# Side-chain swaps at the interface between a nanobody and a bacterial cupin

A phenylalanine in a loop near the C-terminus gives this site its character: with a nearby proline, it forms a nonpolar patch beside strands carrying tyrosine, serine and acidic side chains. The target is a bacterial cupin type-2 domain-containing protein, and the binder is a 114-residue nanobody. All structures here are predicted, and every binding outcome is computed from them rather than measured.

Target sequence: MQFSCQEVNHCMIHFNDSERPFKEGDCGPKYLGSDSHSEWGVLVLKPGQGSRLYGRHFHKVVAETFYILEGSVHFWIEGKEFEGRVGDIVTVEPHEKHWLENRGDGDFRAVFIKVPFDPTDRHPF

Starting nanobody: DVQLQESGGGLVQAGGSLRLSCAASGSIDSLYDIGWWRQAPGKEREFVARIILGGRIILADSVKGRFTISIDSAENTLALQMNRLKPEDTAVYYCFATDGGYYWGQGTQVTVSS

Predicted starting complex, target first:
């Protein structure tokens, strides 16, 4: 693990997301930062990819917001379904079960933001 | 997957010091937030100290000025230097890391006697 700012609590951070790896391969979530209150990154889904079968979850205290930058994605949130497109903002509130699936022909890309930061708050269903 | 192993816990008198260490192994390249959390009996696990992407350090208010967090990148270890310990610091201390998956060590007991 490498960090560039020698433990200085107020250092400015500047990097391009291409400098950070995805957790696996070249798609899925890429977490790009966190602070005392939140964590955030980008989500990339290739055609046919999603969290419908193996990544369905909900939070008890965390709200998760998606800001869609590229492509489209199918949302399922508490039984309601709709298509997200470029420019859409979607916030999943605490206790809302959800999954996403890219049903289009191109890559889907969104910023995601999770508030508050709570690493104990992910519950599968 | 990432595996985390803590060491360095023990019993210490109030005012004393301890140094905790956490060895990380596995797929660590995508980690972006690493740190120490603690849990006192009957309480929820709470954050103590974190190093986030870019090297920024975040400390809980209750330990600011007393605890120091650091990384040895060559050894893939995270350390927590705890000075001027108080009985209120008594807890199980957990090493934590995330790449979107959440990885926890098994914990190390720190007991501060008055």
């Amino acid at each position: 693990m490498q960090f560039s700012c020698q433990e200085v609590n107020h250092c400015m951070i500047h990097f391009n997301d291409s400098e950070r790896p995805f957790k696996e391969g070249d798609c899925g979530p890429k977490y790009l930062g966190s602070d005392s209150h939140s964590e955030w990154g980008v989500l990339v889904l290739k055609p046919g990819q999603g969290s419908r079968l193996y990544g369905r979850h909900f939070h008890k205290v965390v709200a998760e917001t998606f800001y869609i930058l590229e492509g489209s994605v199918h949302f399922w949130i508490e039984g309601k379904e709709f298509e997200g497109r470029v420019g859409d903002i979607v916030t999943v509130e605490p206790h809302e079960k959800h999954w996403l699936e890219n049903r289009g022909d191109g890559d889907f890309r969104a910023v995601f933001i999770k508030v508050p930061f709570d690493p104990t708050d992910r519950h599968p269903f | 997957d990432v595996q985390l192993q803590e060491s360095g816990g023990g019993l210490v008198q109030a005012g004393g010091s301890l140094r905790l260490s956490c060895a990380a192994s596995g797929s660590i390249d995508s980690l972006y937030d690493i740190g120490w959390w603690r849990q006192a009996p009957g309480k929820e696990r709470e954050f103590v100290a974190r190093i986030i992407l870019g090297g920024r350090i975040i400390l809980a208010d209750s330990v600011k000025g007393r605890f120091t967090i650091s990384i040895d990148s060559a050894e893939n270890t995270l350390a927590l230097q705890m000075n001027r310990l108080k009985p209120e610091d008594t807890a199980v201390y957990y090493c934590f890391a995330t790449d979107g998956g959440y990885y926890w060590g098994q914990g190390t007991q720190v007991t501060v006697s008055s």

Numbering is sequential along each chain and follows no antibody scheme. Initially, the binder's W37, R50, F96, Y102 and W104 gather around the target's F117 and P119, while CDR1 and CDR2 lie across target residues Y31 to D35. Each variant is built on the working design, the best so far, and compared with it.

## Variant 1: Y32F

The binder's Y32, in CDR1, rests on the target's Y31 and G33 and hydrogen-bonds to E39. With Y32F, the predicted hold on the target is essentially unchanged, and the swap is not kept. The pose shifts: F32 lacks the hydrogen bond but also reaches the target's R20 and L32, so wider packing may offset the missing hydroxyl.

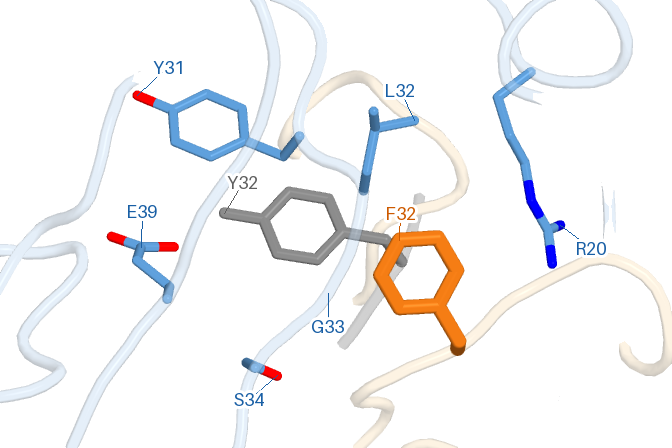
Y32F near target R20, Y31, L32 and E39, with the old side chain gray, the new one orange and target residues blue. The close-ups each come from a single predicted structure, whose polar contacts are dashed; the text goes by what most predictions agree on, which may be fewer bonds.

## Variant 2: G54A+Y102A

G54 in CDR2 grazes the target's F3, while Y102 in CDR3 hydrogen-bonds to the target's E39 and lies against P119. When introduced together, G54A+Y102A have no clear effect on predicted binding and are set aside. A54 meets the target's I13 and A102 its T120, but the binder's W37 and F96 lose contact with F117. Gains and losses may cancel, though the swaps cannot be judged separately.

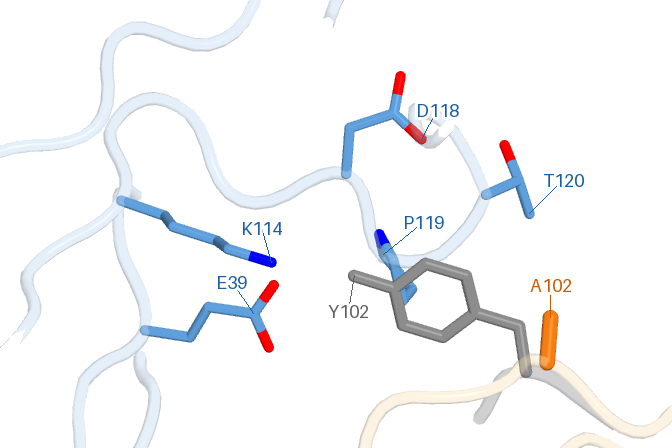
Y102A with target E39, K114, P119 and T120.

## Variant 3: G55Y

G55, also in CDR2, makes only glancing contact with the target's F3 and C5. In the predictions, G55Y appears to compromise binding, and it is dropped. No reliable pose emerges. This loop, as it stands, may have difficulty accommodating a large ring in place of a flexible glycine.

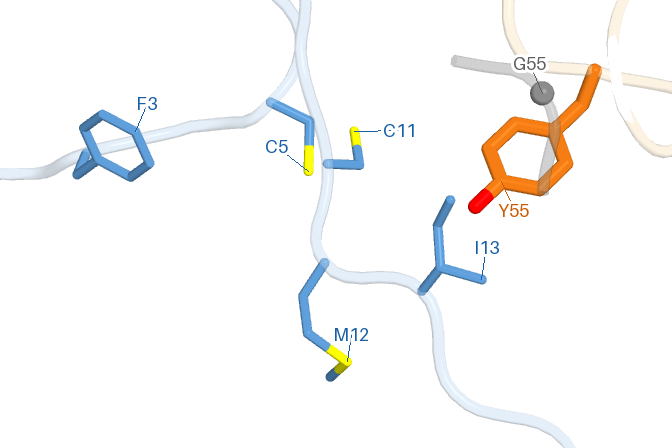
G55Y with target F3, C5, C11 and I13.

## Variant 4: L53V

The binder's L53 sits against the target's F15, R20 and L32. The L53V variant is predicted to bind on par with the working design, so leucine stays. The shorter valine keeps F15 and R20 but loses L32, and the backbone of the binder's D29 gains a hydrogen bond to R20. A smaller hydrophobic group seems tolerable without being an advantage.

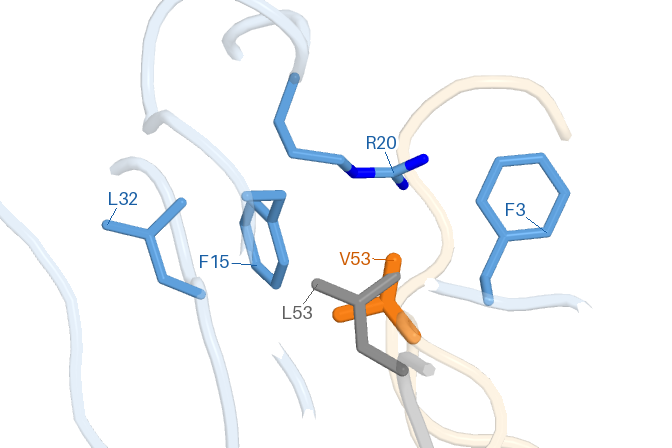
L53V with target F3, F15, R20 and L32.

## Variant 5: Y32F+I52Y

This pair removes the Y32 hydroxyl, partner of the target's E39, and enlarges CDR2's I52, which skims the target's F3 and S34. For Y32F+I52Y, we would expect weaker binding than the working design's, and neither swap is kept. The complex cannot be modelled with confidence. Since Y32F alone is neutral, I52Y is the likelier cause, perhaps through crowding.

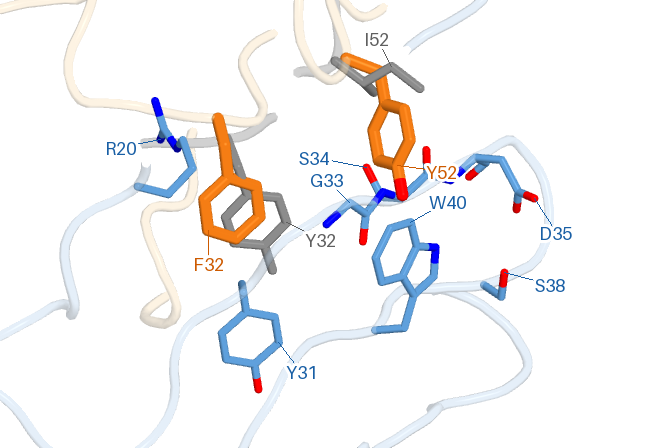
Y32F+I52Y laid onto the earlier design's pose, with target Y31, G33, S34 and D35.

## Variant 6: D33N+G55D

The binder's D33 hydrogen-bonds to the target's S34, and G55 brushes its F3 and C5. With D33N+G55D, the modelled hold loosens, and the pair is discarded. The binder finds no dependable placement. Neutral asparagine may be a poorer partner for the serine, or aspartate may sit badly near nonpolar residues.

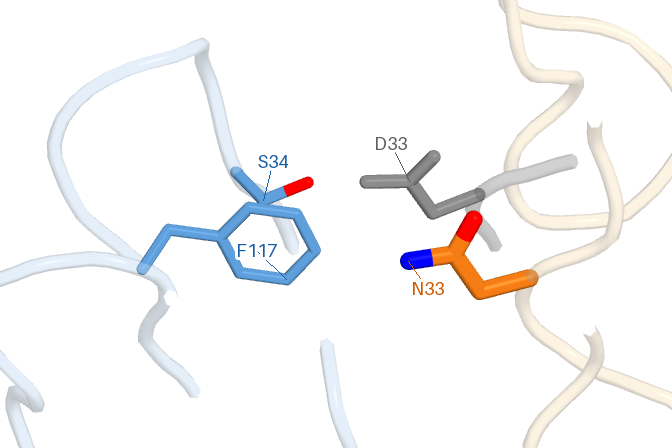
D33N with target S34 and F117.

## Variant 7: R50L+G54K

R50 in CDR2 hydrogen-bonds to the target's S34 and the backbone of D35 while leaning on F117; G54 only just reaches the target's F3. Introduced into this binder, R50L+G54K impairs predicted binding and is not retained. The pose becomes uncertain. Leucine cannot supply arginine's hydrogen bonds, a plausible cause, although the new lysine could also contribute.

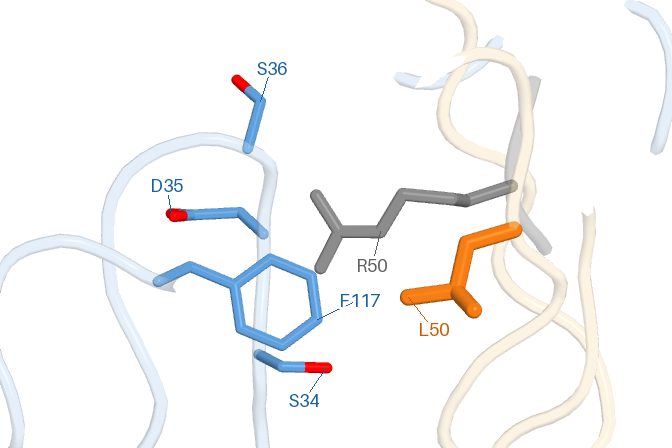
R50L with target S34, D35, S36 and F117.

## Variant 8: R56F

R56 in CDR2 lightly touches the target's N9 and I13. By computation, R56F appears to weaken binding, so arginine remains. There is no trustworthy pose to inspect, and the faint original contacts do not explain the loss.

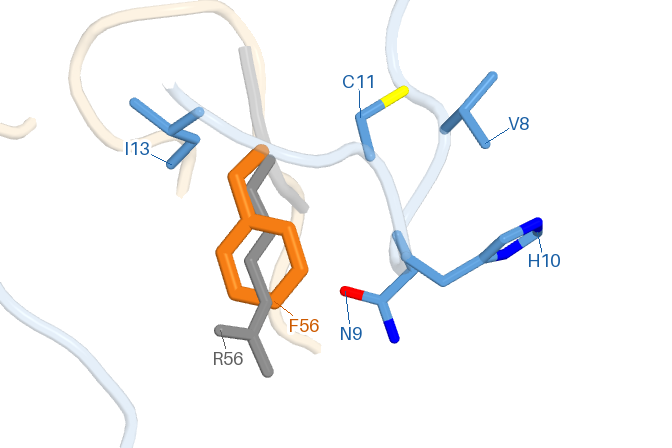
R56F laid onto the earlier design's pose, with target N9, H10, C11 and I13.

## Variant 9: I57V

The neighbouring I57 has marginal contact with the target's N9. The I57V variant is expected to match the working design in binding and is not adopted. V57 settles against the target's V8, and the binder's D29 backbone bonds to R20. Removing a methyl group at the rim probably matters little.

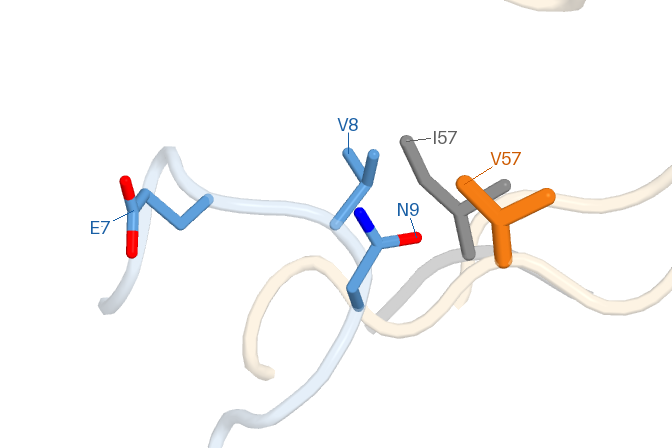
I57V with target E7, V8 and N9.

## Variant 10: L31F

L31 in CDR1 hydrogen-bonds through its backbone to the target's R20. For L31F, we would expect binding much like the working design's, which therefore stands. F31 has no lasting target contact. Elsewhere, the binder's I52 gains packing against the target's D35, while L53 and D99 lose theirs against R20 and K23, possibly an even trade.

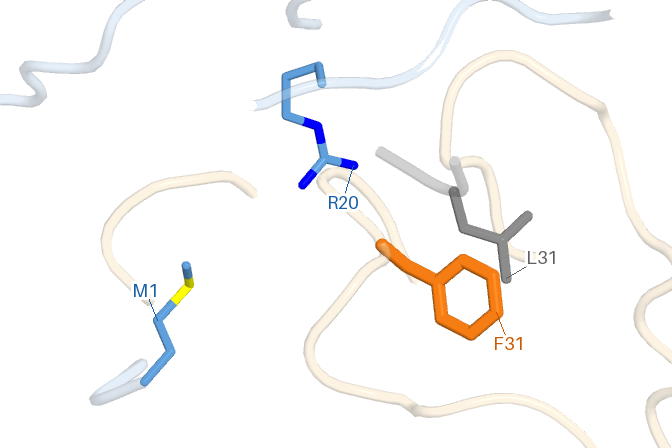
L31F with target M1 and R20.

## Variant 11: Y32E

Here a carboxylate replaces the binder ring that covers the target's Y31 and G33 and bonds to E39. With Y32E, the predicted hold loosens, and the swap is rejected. No convincing pose is found. Given that phenylalanine is tolerated, the likely problems are the loss of aromatic packing and a negative charge near E39.

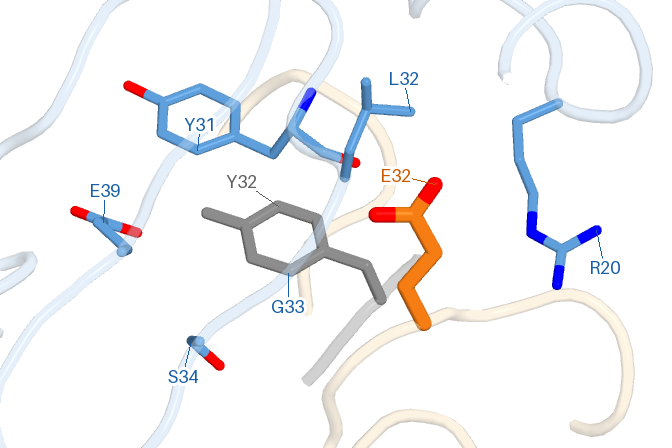
Y32E with target R20, Y31, G33 and E39.

## Variant 12: S30D+T98I

S30 in CDR1 skirts target residues R20 to K23, and T98 in CDR3 has no consistent partner. When introduced into this binder, S30D+T98I improves predicted binding and becomes the working design.

I98 packs between the target's Y31 and F117, whereas D30 makes no stable contact. The pose shifts, bringing the binder's R45, L53 and Y102 against the target's T120, I13 and Y31, respectively. The binder's L31 and L53 leave R20, and Y32 loses its bond to E39. A hydrophobic side chain linking the target's aromatic rings is an attractive explanation, but neither swap is tested alone.

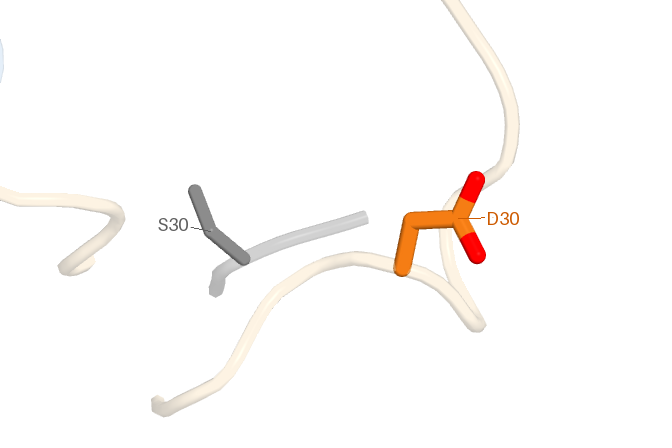
S30D, with the old binder laid onto the new pose and no target residue near enough to draw.

## Variant 13: Y32F

In the shifted pose, the binder's Y32 merely grazes the target's R20. In the predictions, Y32F appears to boost binding, and it is carried forward. F32 nestles against the target's F15, R20 and L32. With the E39 bond already gone, removing the hydroxyl presumably costs little and eases nonpolar packing, which would explain why this swap only breaks even in the starting design.

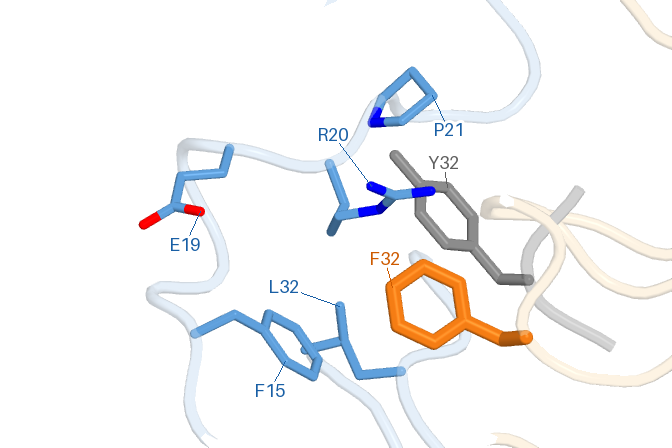
Y32F with target F15, R20, P21 and L32.

## Variant 14: G55Y

The binder's G55 now has no persistent contact with the target. The G55Y variant is predicted to bind more weakly than the working design and is set aside. Y55 hydrogen-bonds to the backbone of the target's C11, but the binder's F32 comes away from R20 and L53 from F15. The new bond apparently does not repay the disturbed packing.

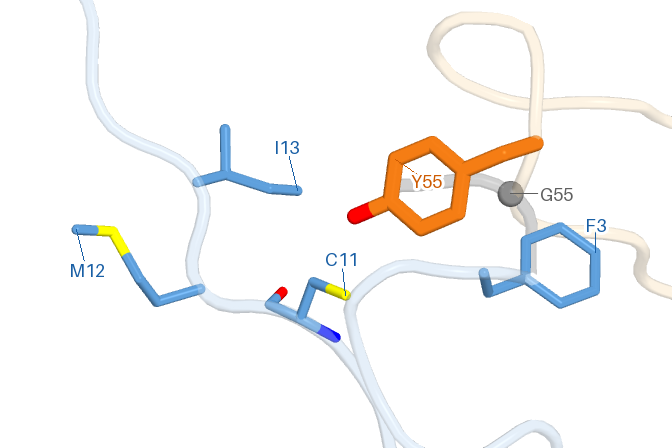
G55Y with target F3, C11, M12 and I13.

## Variant 15: L53W+G55Y

The same swap at the unengaged G55 is paired with one at L53, which lies on the target's I13 and F15. For L53W+G55Y, we would expect stronger binding than the working design's, and both swaps are kept.

W53 spans the target's I13, F15 and G33, and Y55 rests on C11, although F32 again leaves R20. Tryptophan is the only difference from the preceding variant, so it accounts for the reversal, perhaps because its broad ring keeps the F15 contact that leucine loses. Whether Y55 helps is unresolved, as L53W is not tried alone.

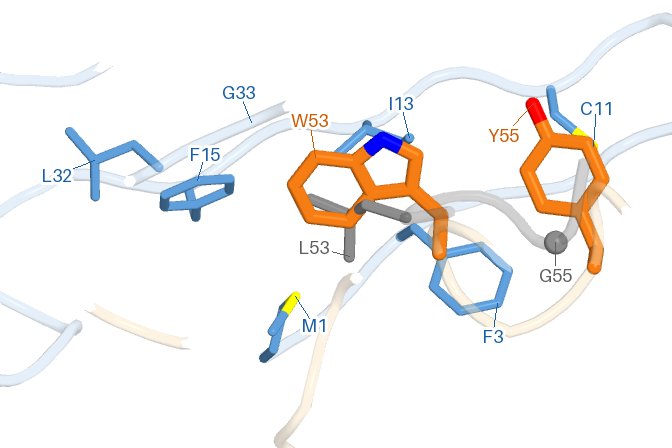
L53W+G55Y with target F3, C11, I13, F15 and G33.

## Variant 16: R50S+Y103F

The binder's R50 still engages the target's S34, D35 and F117, while Y103 in CDR3 lies against K23. With R50S+Y103F, the predicted hold loosens sharply, and the pair is dropped. No credible pose remains. Serine is probably too short to replace arginine, consistent with the loss seen for R50L+G54K, but a second swap clouds both comparisons.

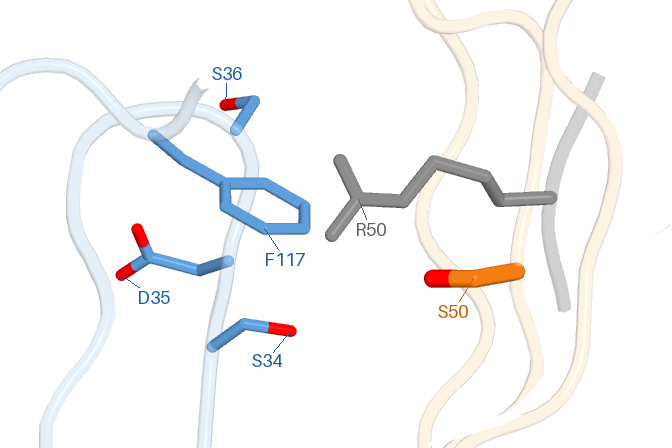
R50S with target S34, D35, S36 and F117.

## Variant 17: Y102L

The binder's Y102 now contacts the target's Y31, E39 and P119, hydrogen-bonding to E39 and, through its own backbone, to K23. Introduced here, Y102L severely impairs predicted binding, so tyrosine stays. The binder can no longer be placed reliably. Leucine lacks both the flat ring and the hydroxyl. Because alanine is tolerated in G54A+Y102A, the dependence may have arisen with the shifted pose, in which binder residue 32 no longer bonds to E39.

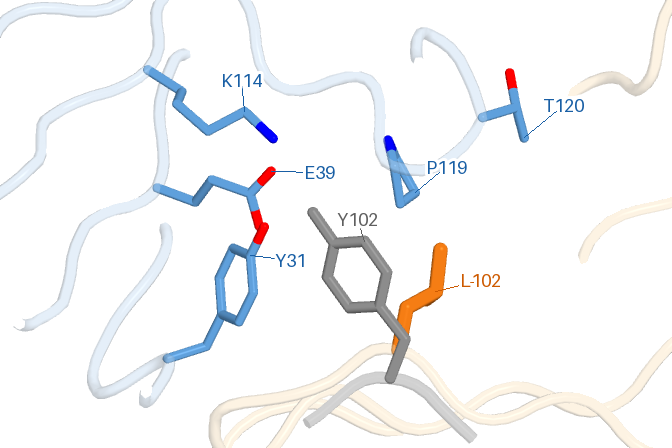
Y102L laid onto the earlier design's pose, with target Y31, E39, K114 and P119.

## Variant 18: L31F

In the working design, L31 has no regular contact with the target. By computation, L31F appears to strengthen binding, and it is retained. F31 is likewise unengaged, while the adjacent F32 gains packing against the target's S34 and the D30 backbone loses a hydrogen bond to R20. The contacts do not clearly explain the gain; an indirect effect on the shape of CDR1 is possible.

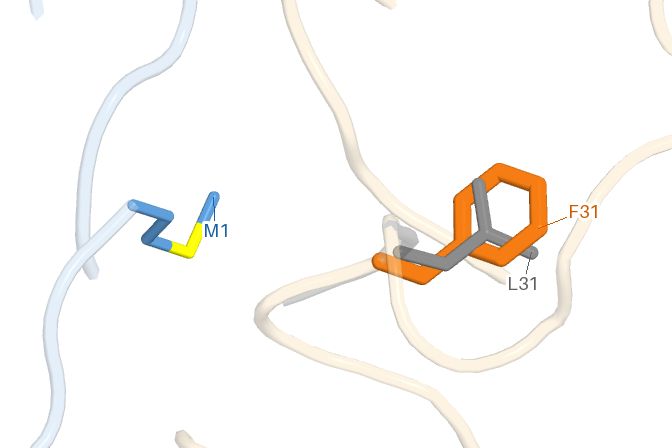
L31F with target M1.

## Variant 19: Y55Q+Y102G

The binder's Y55 rests on the target's C11, and Y102 keeps its contacts with K23, Y31, E39 and P119. The Y55Q+Y102G variant is predicted to bind far more weakly than the working design and is discarded. It yields no secure pose. Losing Y102 could suffice, judging from Y102L, although a contribution from Y55Q cannot be excluded.

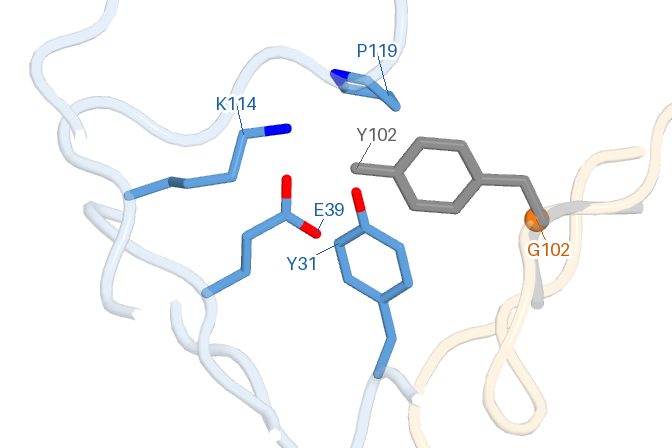
Y102G laid onto the earlier design's pose, with target Y31, E39, K114 and P119.

## The final design and what the target favors

The best design overall is variant 18, which carries S30D+L31F+Y32F+L53W+G55Y+T98I. Its interface is modelled with confidence, and it is predicted to bind far better than the starting nanobody.

Final sequence: DVQLQESGGGLVQAGGSLRLSCAASGSIDDFFDIGWWRQAPGKEREFVARIIWGYRIILADSVKGRFTISIDSAENTLALQMNRLKPEDTAVYYCFAIDGGYYWGQGTQVTVSS

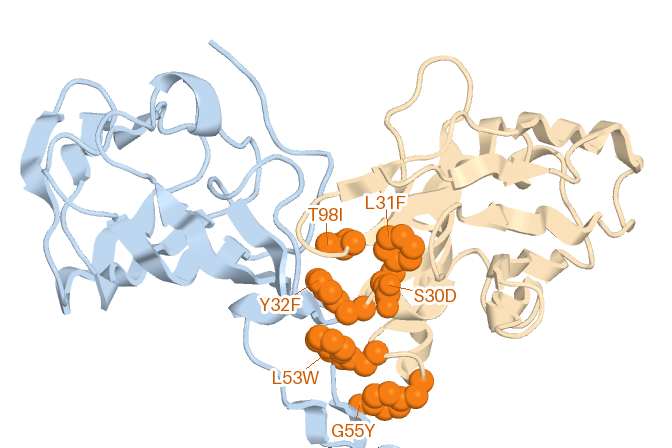
The whole final complex, with the target pale blue, the binder pale orange and side chains that differ from the start as orange spheres.

The predictions favor a binder that covers two nonpolar regions of the target. Around the target's Y31, F117 and P119, they favor the binder's aromatic W37 and F96, a hydrophobic side chain such as isoleucine at 98 (tested only with D30), and tyrosine at 102, which also bonds to the target's E39. Around the target's F3, C11, I13 and F15, they favor tryptophan at binder position 53, with tyrosine at 55 acceptable only in its company.

Between these regions, the final pose prefers phenylalanine at binder position 32, lying along target residues Y31 to S34, and another at 31 that seems to act indirectly. The binder's D33 and R50 supply hydrogen bonds to the target's S34 and, for R50, the D35 backbone. Both appear worth preserving, though neither is changed alone. At the edge, the binder's D99 forms a salt bridge with R20.

The predictions disfavor glutamate at binder position 32, phenylalanine at 56, probably tyrosine at 52, and loss of Y102 from the final interface. They also favor retesting a swap once its surroundings change, since Y32F and L31F are neutral in the starting design yet improve predicted binding later.